The target is a PadR family transcriptional regulator from Spiroplasma.

Target sequence: MDVQLKKGVIELVILKMLNKQDMYGYEINNQINTRLEINKSTVYAILQKLIINNYCEIFIGELSDGPIRKYYRLTEKGKAYLENLEGEWKKFMHKVQDLLKCDY

Starting minibinder, 68 residues: GEPDYDDLTIPEMLELLRKFASPKEYEIVKKDILRAKSQDAAFDVFANFNVGRVSSEELYEAVKKVRQ

Predicted structure:
Amino acid sequence: MDVQLKKGVIELVILKMLNKQDMYGYEINNQINTRLEINKSTVYAILQKLIINNYCEIFIGELSDGPIRKYYRLTEKGKAYLENLEGEWKKFMHKVQDLLKCDY
Amino acid sequence: GEPDYDDLTIPEMLELLRKFASPKEYEIVKKDILRAKSQDAAFDVFANFNVGRVSSEELYEAVKKVRQ
């Protein structure tokens, strides 16, 4: 699958994961890297984009029993963006499914 | 396409870290990198430090310079 196509899906997946719970960067990457066959540097680059656009933020976690770890958390802007992006994704997937059912 | 530097060596990570971190930050993050159980785990420590601090473009250019 082309990397540019994967990036749009990966962004949605990250936002959905963070909407469910705050996560460490390595946890996000571990789930995505192994399932979607995308390198870690690309996933961290997408996280950087989300930070720059204020869709998520970094905070130092409350877990202090080991190395300091950065958590990622959705902002209110990020939650709104996720809602819109998921809606667009669902519309797109519906259109694709309709086309795949068409007899050519 | 996309930058792919998942294969940075630990020496390369430390050289890049010295460019982006203050002296205090460098010593803290260096300890975490050196204590990591693998290059893969060290990369996660390094990459997490950079997110929100260094743009992807800056990082990619810096990697190119370290590898010249």
């Amino acid at each position: 699958m082309d990397v540019q196509l994967k990036k749009g899906v990966i962004e949605l997946v990250i936002l959905k994961m963070l909407n469910k719970q705050d996560m460490y960067g390595y946890e996000i990457n571990n789930q995505i890297n192994t399932r979607l066959e995308i390198n870690k540097s690309t996933v961290y680059a997408i996280l950087q984009k989300l930070i720059i656009n204020n869709y998520c933020e970094i905070f130092i976690g409350e877990l202090s029993d080991g190395p300091i770890r950065k958590y990622y958390r959705l902002t209110e802007k990020g939650k709104a963006y996720l809602e819109n992006l998921e809606g667009e994704w669902k519309k797109f997937m519906h259109k694709v499914q309709d086309l795949l059912k068409c007899d050519y | 396409g996309e930058p792919d530097y998942d294969d940075l060596t630990i020496p390369e990570m430390l050289e890049l870290l010295r460019k982006f971190a203050s002296p205090k930050e460098y010593e803290i993050v260096k300890k975490d990198i050196l204590r990591a159980k693998s290059q893969d785990a060290a990369f996660d420590v390094f990459a997490n430090f950079n997110v929100g601090r260094v743009s992807s473009e800056e990082l990619y250019e810096a990697v190119k310079k370290v590898r010249q």

All structures and binding outcomes here are predictions, made by evaluating computer-modelled interfaces rather than by experiment.

We begin with Ser55Thr, in the loop after the binder's third helix, where the serine only grazes the target's Gln48. The substitution is predicted to be harmless, and the starting design remains the incumbent, our best so far. Threonine makes the same glancing contact, so its extra methyl group apparently finds little to rest against.

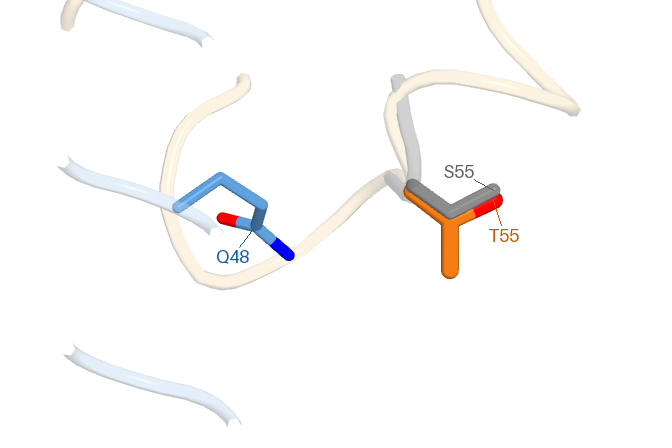
Ser55Thr beside the target's Gln48, with the old side chain in gray, the new one in orange and target residues in blue. Here and below, any dashes link polar atoms that lie close in one sampled model; only those that persist from model to model count as bonds in the text.

The second trial is Asn48Asp, in the binder's third helix. The asparagine hydrogen-bonds to the target's Tyr72, and its backbone bonds to the target's Lys70. This design is predicted to bind more tightly and becomes the incumbent. Aspartate keeps those bonds, packs against Lys70, and adds a side-chain hydrogen bond to that lysine's backbone. Elsewhere, the backbone of the binder's Pro3 gains a bond to the target's Ser41. Aspartate is nearly the shape of asparagine, but both tips of its side chain accept hydrogen bonds, which probably suits this exposed stretch of target strand.

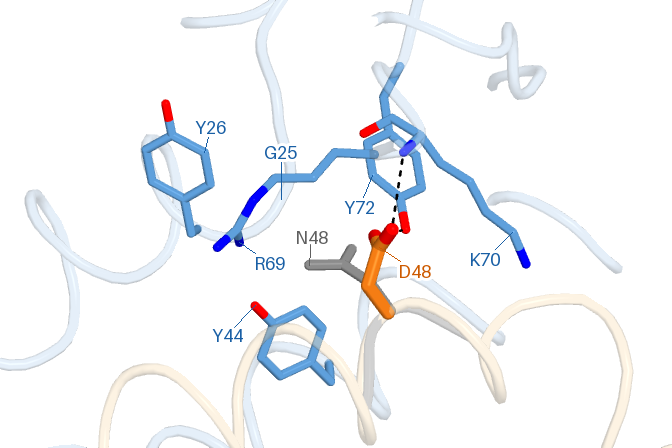
Asn48Asp with the target's Tyr26, Tyr44, Lys70 and Tyr72.

Now we take four substitutions together: Asp40Gln and Phe49Gln in the third helix, and Val51Tyr and Val54Thr in the following loop. The binder's Asp40 forms a salt bridge with the target's Lys40. Phe49 and Val54 bond through their backbones to the target's Lys70 and Gln48, respectively. Val51 nestles against the target's Tyr44, Leu47 and Tyr72, with a backbone bond to Lys70.

By the model, this variant is far less likely to bind, and we keep the incumbent. The backbone bonds of all these residues survive, but the salt bridge goes, and Tyr51 leaves Leu47 and Tyr72 to lie against Tyr44 and Gln48. The binder's Gly52 loses its backbone bond to Gln48, while its Glu2 and Asp4 lose packing on the target's Val3 and Asn39. Tyrosine may be too large for the hydrophobic patch that valine fits, though we cannot single out a cause.

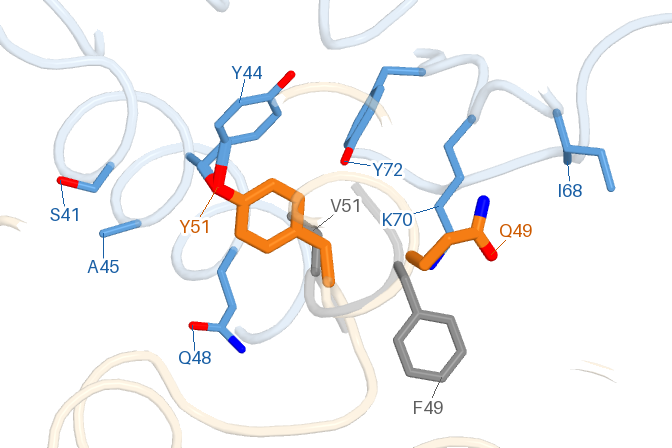
Val51Tyr and Phe49Gln with the target's Tyr44, Gln48, Lys70 and Tyr72.

Let us move to the binder's N-terminal loop for Asp4Tyr. Here the aspartate rests against the target's Asn39. Predicted binding is about the same, so the incumbent stays. Tyrosine also rests on Asn39, while the binder's Glu2 slips off the target's Val3. The ring reaches no new partner, which may be why the added bulk brings nothing.

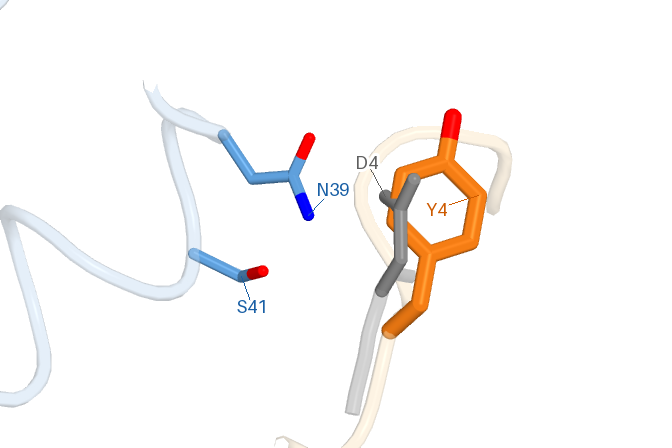
Asp4Tyr near the target's Asn39 and Ser41.

Ala47Gly removes a methyl group in the binder's third helix that lies against the target's Tyr44. The model finds the design about as likely to bind as the incumbent, which we retain. Glycine scarcely reaches the ring, suggesting that this small contact contributes little by itself.

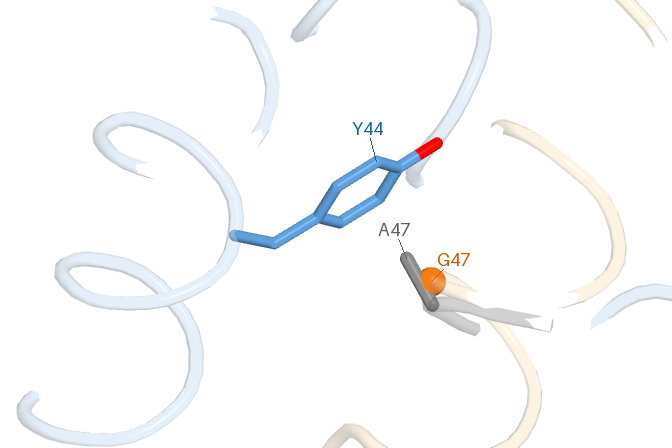
Ala47Gly next to the target's Tyr44.

Two residues along comes Phe49Ala, where the phenylalanine meets the target through a backbone hydrogen bond to Lys70. This is predicted to be harmless, and the incumbent holds. Alanine makes the same bond. When a contact belongs to the main chain, even a large side chain can be dispensable.

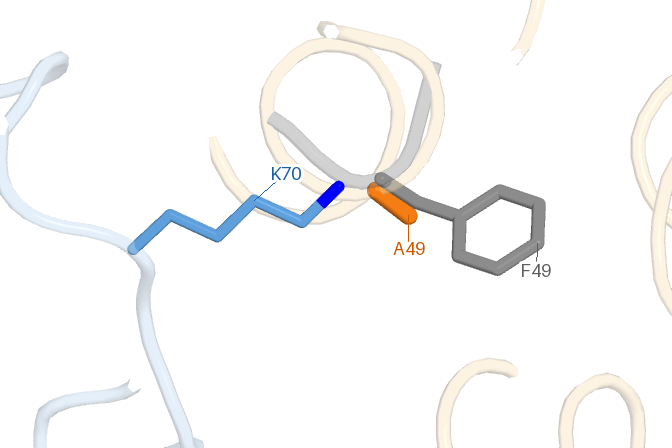
Phe49Ala with the target's Lys70.

Our seventh trial is Ser56Asn, in the binder's fourth helix. The serine only just reaches the target's Ala45 and Gln48. The variant is predicted to bind more tightly, and it takes over as the incumbent. Asparagine packs against both residues and hydrogen-bonds to the backbone of Ala45. Further away, the binder's Asp4 gains a hydrogen bond to the target's Asn39. The likely explanation is reach: the longer side chain carries a polar group across a gap that serine could not close.

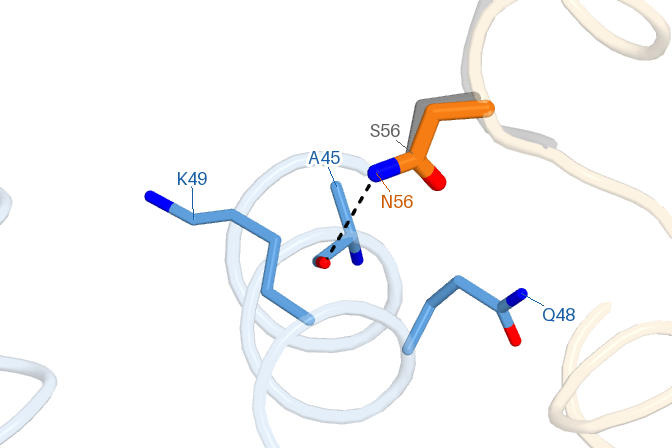
Ser56Asn with the target's Ala45, Gln48 and Lys49.

Next come Asp6Arg, Phe43Leu, Asn50Pro and Val54Glu, all at once. In the binder's N-terminal loop, Asp6 packs against the target's Asn39 and Lys40 and hydrogen-bonds to the backbones of Lys40 and Ser41, as well as to the serine's side chain. In the third helix, Phe43 lies on the target's Lys40, Ser41 and Tyr44, and Asn50 brushes the target's Gln48. Val54, in the next loop, bonds to that glutamine through its backbone.

The combination is predicted to be very harmful and is set aside. The model cannot place this binder on the target with confidence, so we have no new contacts to examine. Arginine puts a long, positive donor where a short acceptor met the target's backbone, proline may distort the end of the helix, and glutamate brings a charge to a hydrophobic residue's place. These are possibilities that this trial cannot separate.

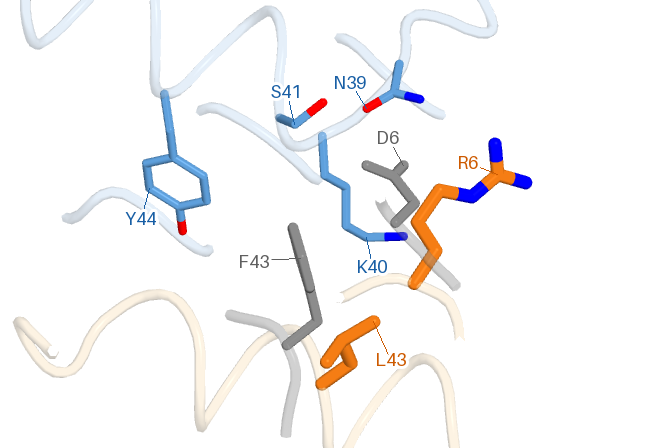
Asp6Arg and Phe43Leu with the target's Asn39, Lys40, Ser41 and Tyr44.

We return to the binder's position 48 with Asp48Phe. The aspartate packs on the target's Lys70, bonds to it through both side chain and backbone, and hydrogen-bonds to the target's Tyr72. Binding is predicted to be much weaker, so aspartate stays. Phenylalanine keeps the bond made by its own backbone and packs on Tyr72, but its ring cannot form the side-chain hydrogen bonds. Taken with the asparagine comparison, this suggests a site for a small hydrogen-bond acceptor, for which aromatic packing is a poor replacement.

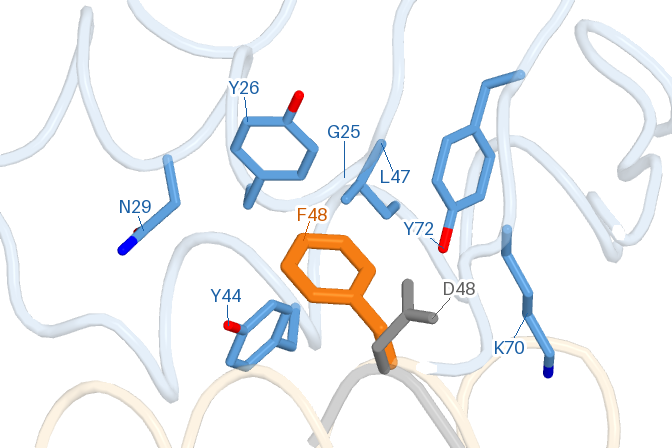
Asp48Phe among the target's Tyr26, Asn29, Tyr44, Leu47, Lys70 and Tyr72.

Val45Ile lengthens a side chain in the binder's third helix that has only a faint contact with the target's Arg69. The design is no more or less likely to bind, by the model, and the incumbent is unchanged. Isoleucine packs on Pro67 in a target loop, while the binder's Asp48 loses its hydrogen bond to the target's Tyr72. The gain and the loss may roughly cancel.

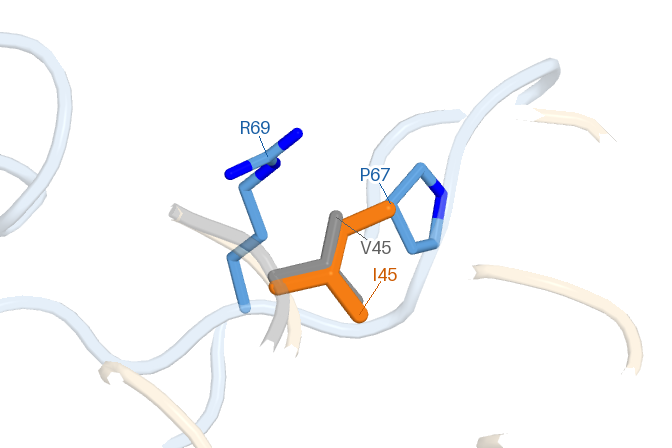
Val45Ile near the target's Pro67 and Arg69.

With Lys37Pro we are in the loop before the binder's third helix, where the lysine has no consistent contact with the target. The substitution is predicted to be harmless, and we do not carry it forward. Proline makes no lasting contact either, and the loop seems to accommodate its rigid ring.

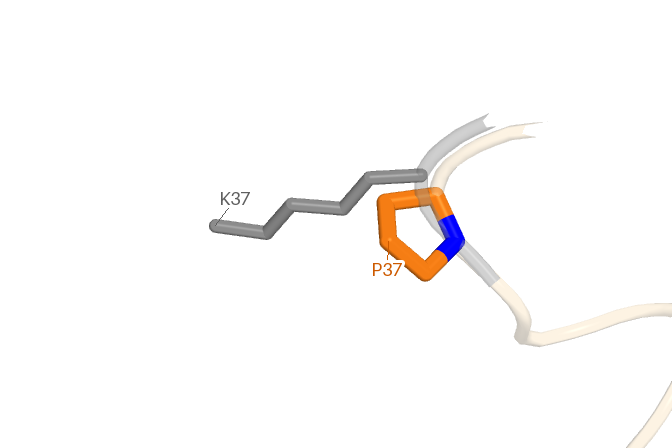
Lys37Pro, with no target residue close enough to be drawn.

The twelfth trial is Asp4Asn. In the incumbent, this N-terminal aspartate both packs against the target's Asn39 and hydrogen-bonds to it. The variant is predicted to bind about as tightly, leaving the incumbent in place. Asparagine preserves both interactions. Since tyrosine was also tolerated, the negative charge here appears unimportant.

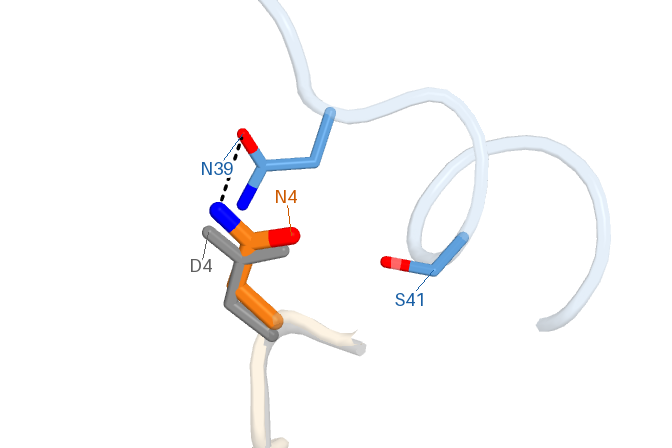
Asp4Asn with the target's Asn39 and Ser41.

Now consider Asp40Pro, near the start of the binder's third helix, where the aspartate forms its salt bridge with the target's Lys40. The predicted effect is neutral, and the incumbent stays. Proline gives up the bridge and hardly contacts the lysine. Helices often accept proline in their first turn, and the binder's Asp44 offers Lys40 another acidic partner. This also suggests that losing this bridge was not, by itself, the trouble in our third trial.

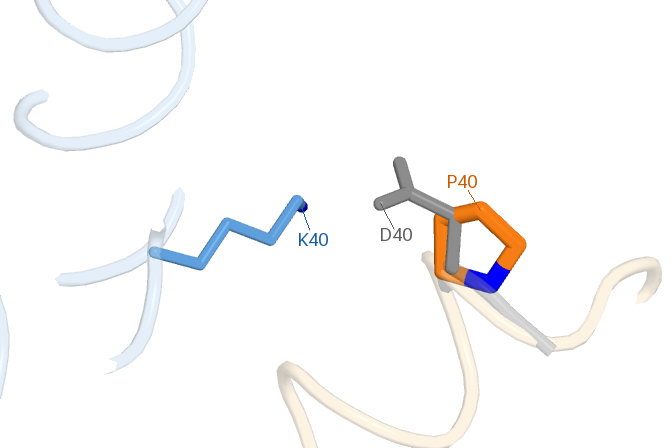
Asp40Pro beside the target's Lys40.

Tyr5His changes a ring in the binder's N-terminal loop that packs on the target's Ser41. By the model, the likelihood of binding hardly moves, so we keep tyrosine. Histidine packs on the same serine, and the smaller ring seems sufficient for that job.

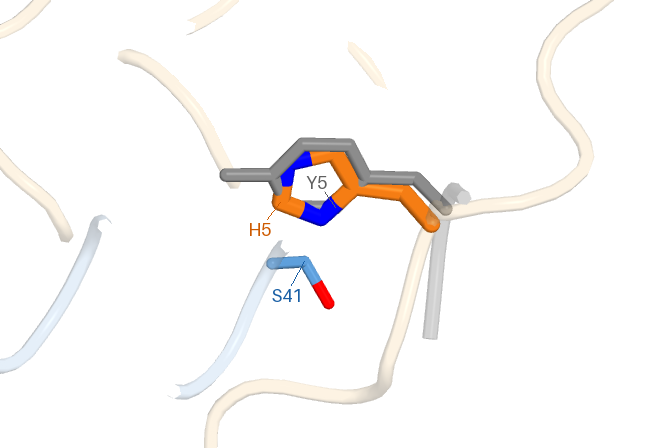
Tyr5His against the target's Ser41.

The next trial combines Glu12Gln, Phe43Leu, Val45Ile and Arg53Lys. Glu12, in the binder's first helix, has no stable contact with the target. In the third helix, Phe43 lies across the target's Lys40, Ser41 and Tyr44, and Val45 grazes the target's Arg69. Arg53, in the following loop, skims the target's Gln48.

Together they are predicted to be helpful, and this design becomes the incumbent. Gln12 stays out of contact, Leu43 packs only on Lys40, Ile45 reaches the target's Pro67, and Lys53 lightly touches Gln48 and the target's Lys70. Elsewhere, the binder's Pro3 packs on the target's Ala45, and the backbones of the binder's Tyr5 and Asp40 gain bonds to Ser41 and Lys40, respectively. Perhaps the smaller leucine lets its neighbours settle closer, but no single substitution can claim the gain, and Val45Ile alone was neutral. Leucine's presence here also makes it an unlikely sole cause of the eighth trial's result.

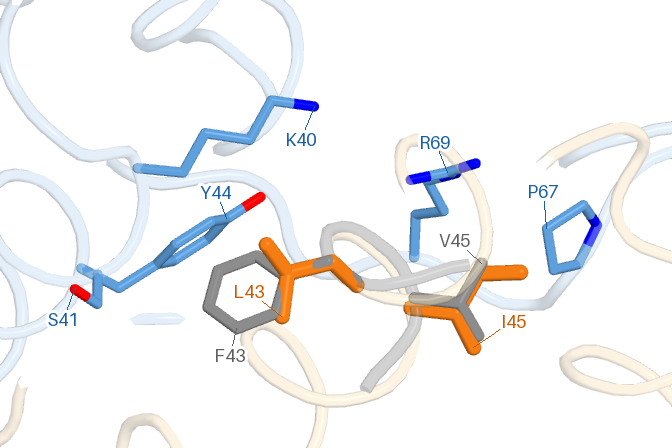
Phe43Leu and Val45Ile with the target's Lys40, Ser41, Tyr44, Pro67 and Arg69.

Then we have Asp6Asn. This loop aspartate packs on the target's Asn39 and Lys40 and hydrogen-bonds to the backbones of Lys40 and Ser41 and to the Ser41 side chain. The substitution is predicted to be harmless, and the incumbent stands. Asparagine keeps the bonds to the target's backbone and the packing on Asn39, but loses the other contacts. The binder's Asp4 and Tyr5 also lose their hydrogen bonds to Asn39 and Ser41. Accepting bonds from the target's backbone may therefore matter more here than carrying a charge.

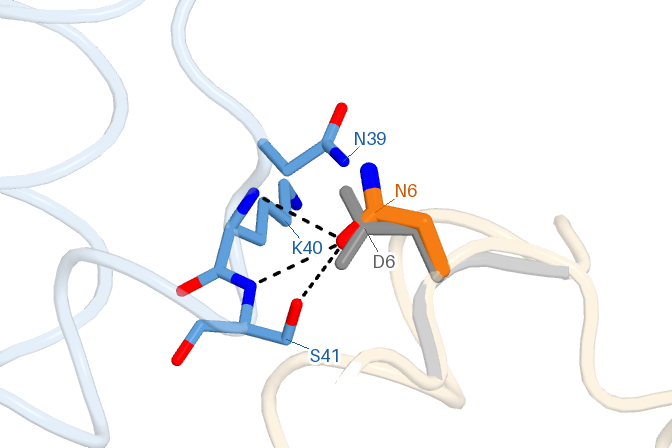
Asp6Asn with the target's Asn39, Lys40 and Ser41.

That leaves the design from the fifteenth trial as the best overall. It carries Glu12Gln, Phe43Leu, Val45Ile, Asn48Asp, Arg53Lys and Ser56Asn. Its interface is modelled with confidence, and it is predicted to bind far more tightly than the starting design.

Final sequence: GEPDYDDLTIPQMLELLRKFASPKEYEIVKKDILRAKSQDAALDIFADFNVGKVSNEELYEAVKKVRQ

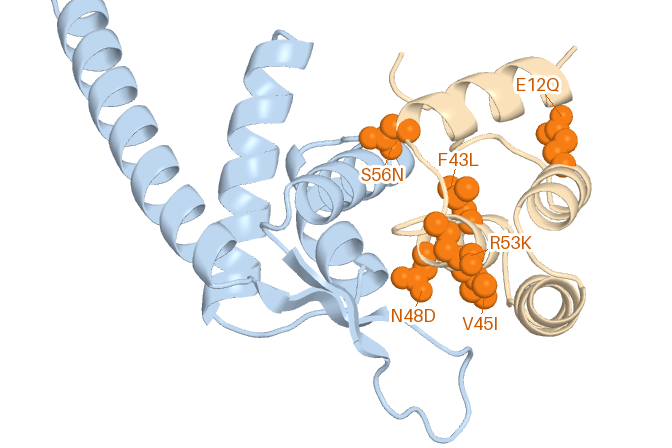
The whole final complex, with the target in pale blue, the binder in pale orange and side chains that differ from the start as orange spheres.

So what does this target want from a binder? The predictions favor short polar side chains that reach its backbone: aspartate at binder position 48 for the target's Lys70, asparagine at 56 for its Ala45, and aspartate or asparagine at 6 for its Lys40 and Ser41. The best model also keeps the binder's Val51 against the target's Tyr44, Leu47 and Tyr72, and the binder's Asp44 paired with Lys40 and Tyr44, although neither was changed alone. Backbone bonds from binder positions 49, 51, 52 and 54 engage the target's Lys70 and Gln48, which argues for preserving the shape of that stretch. Leucine at 43 and isoleucine at 45 add packing, but are favored only as part of a group.

Binder positions 4, 5, 37, 40, 47, 49 and 55 accept the single substitutions tried with little predicted effect. The clearest thing to avoid is a bulky hydrophobic ring at 48. Tyrosine at 51, arginine at 6, proline at 50 and glutamate at 54 also deserve caution, though each appears only in a combination predicted to bind much more weakly.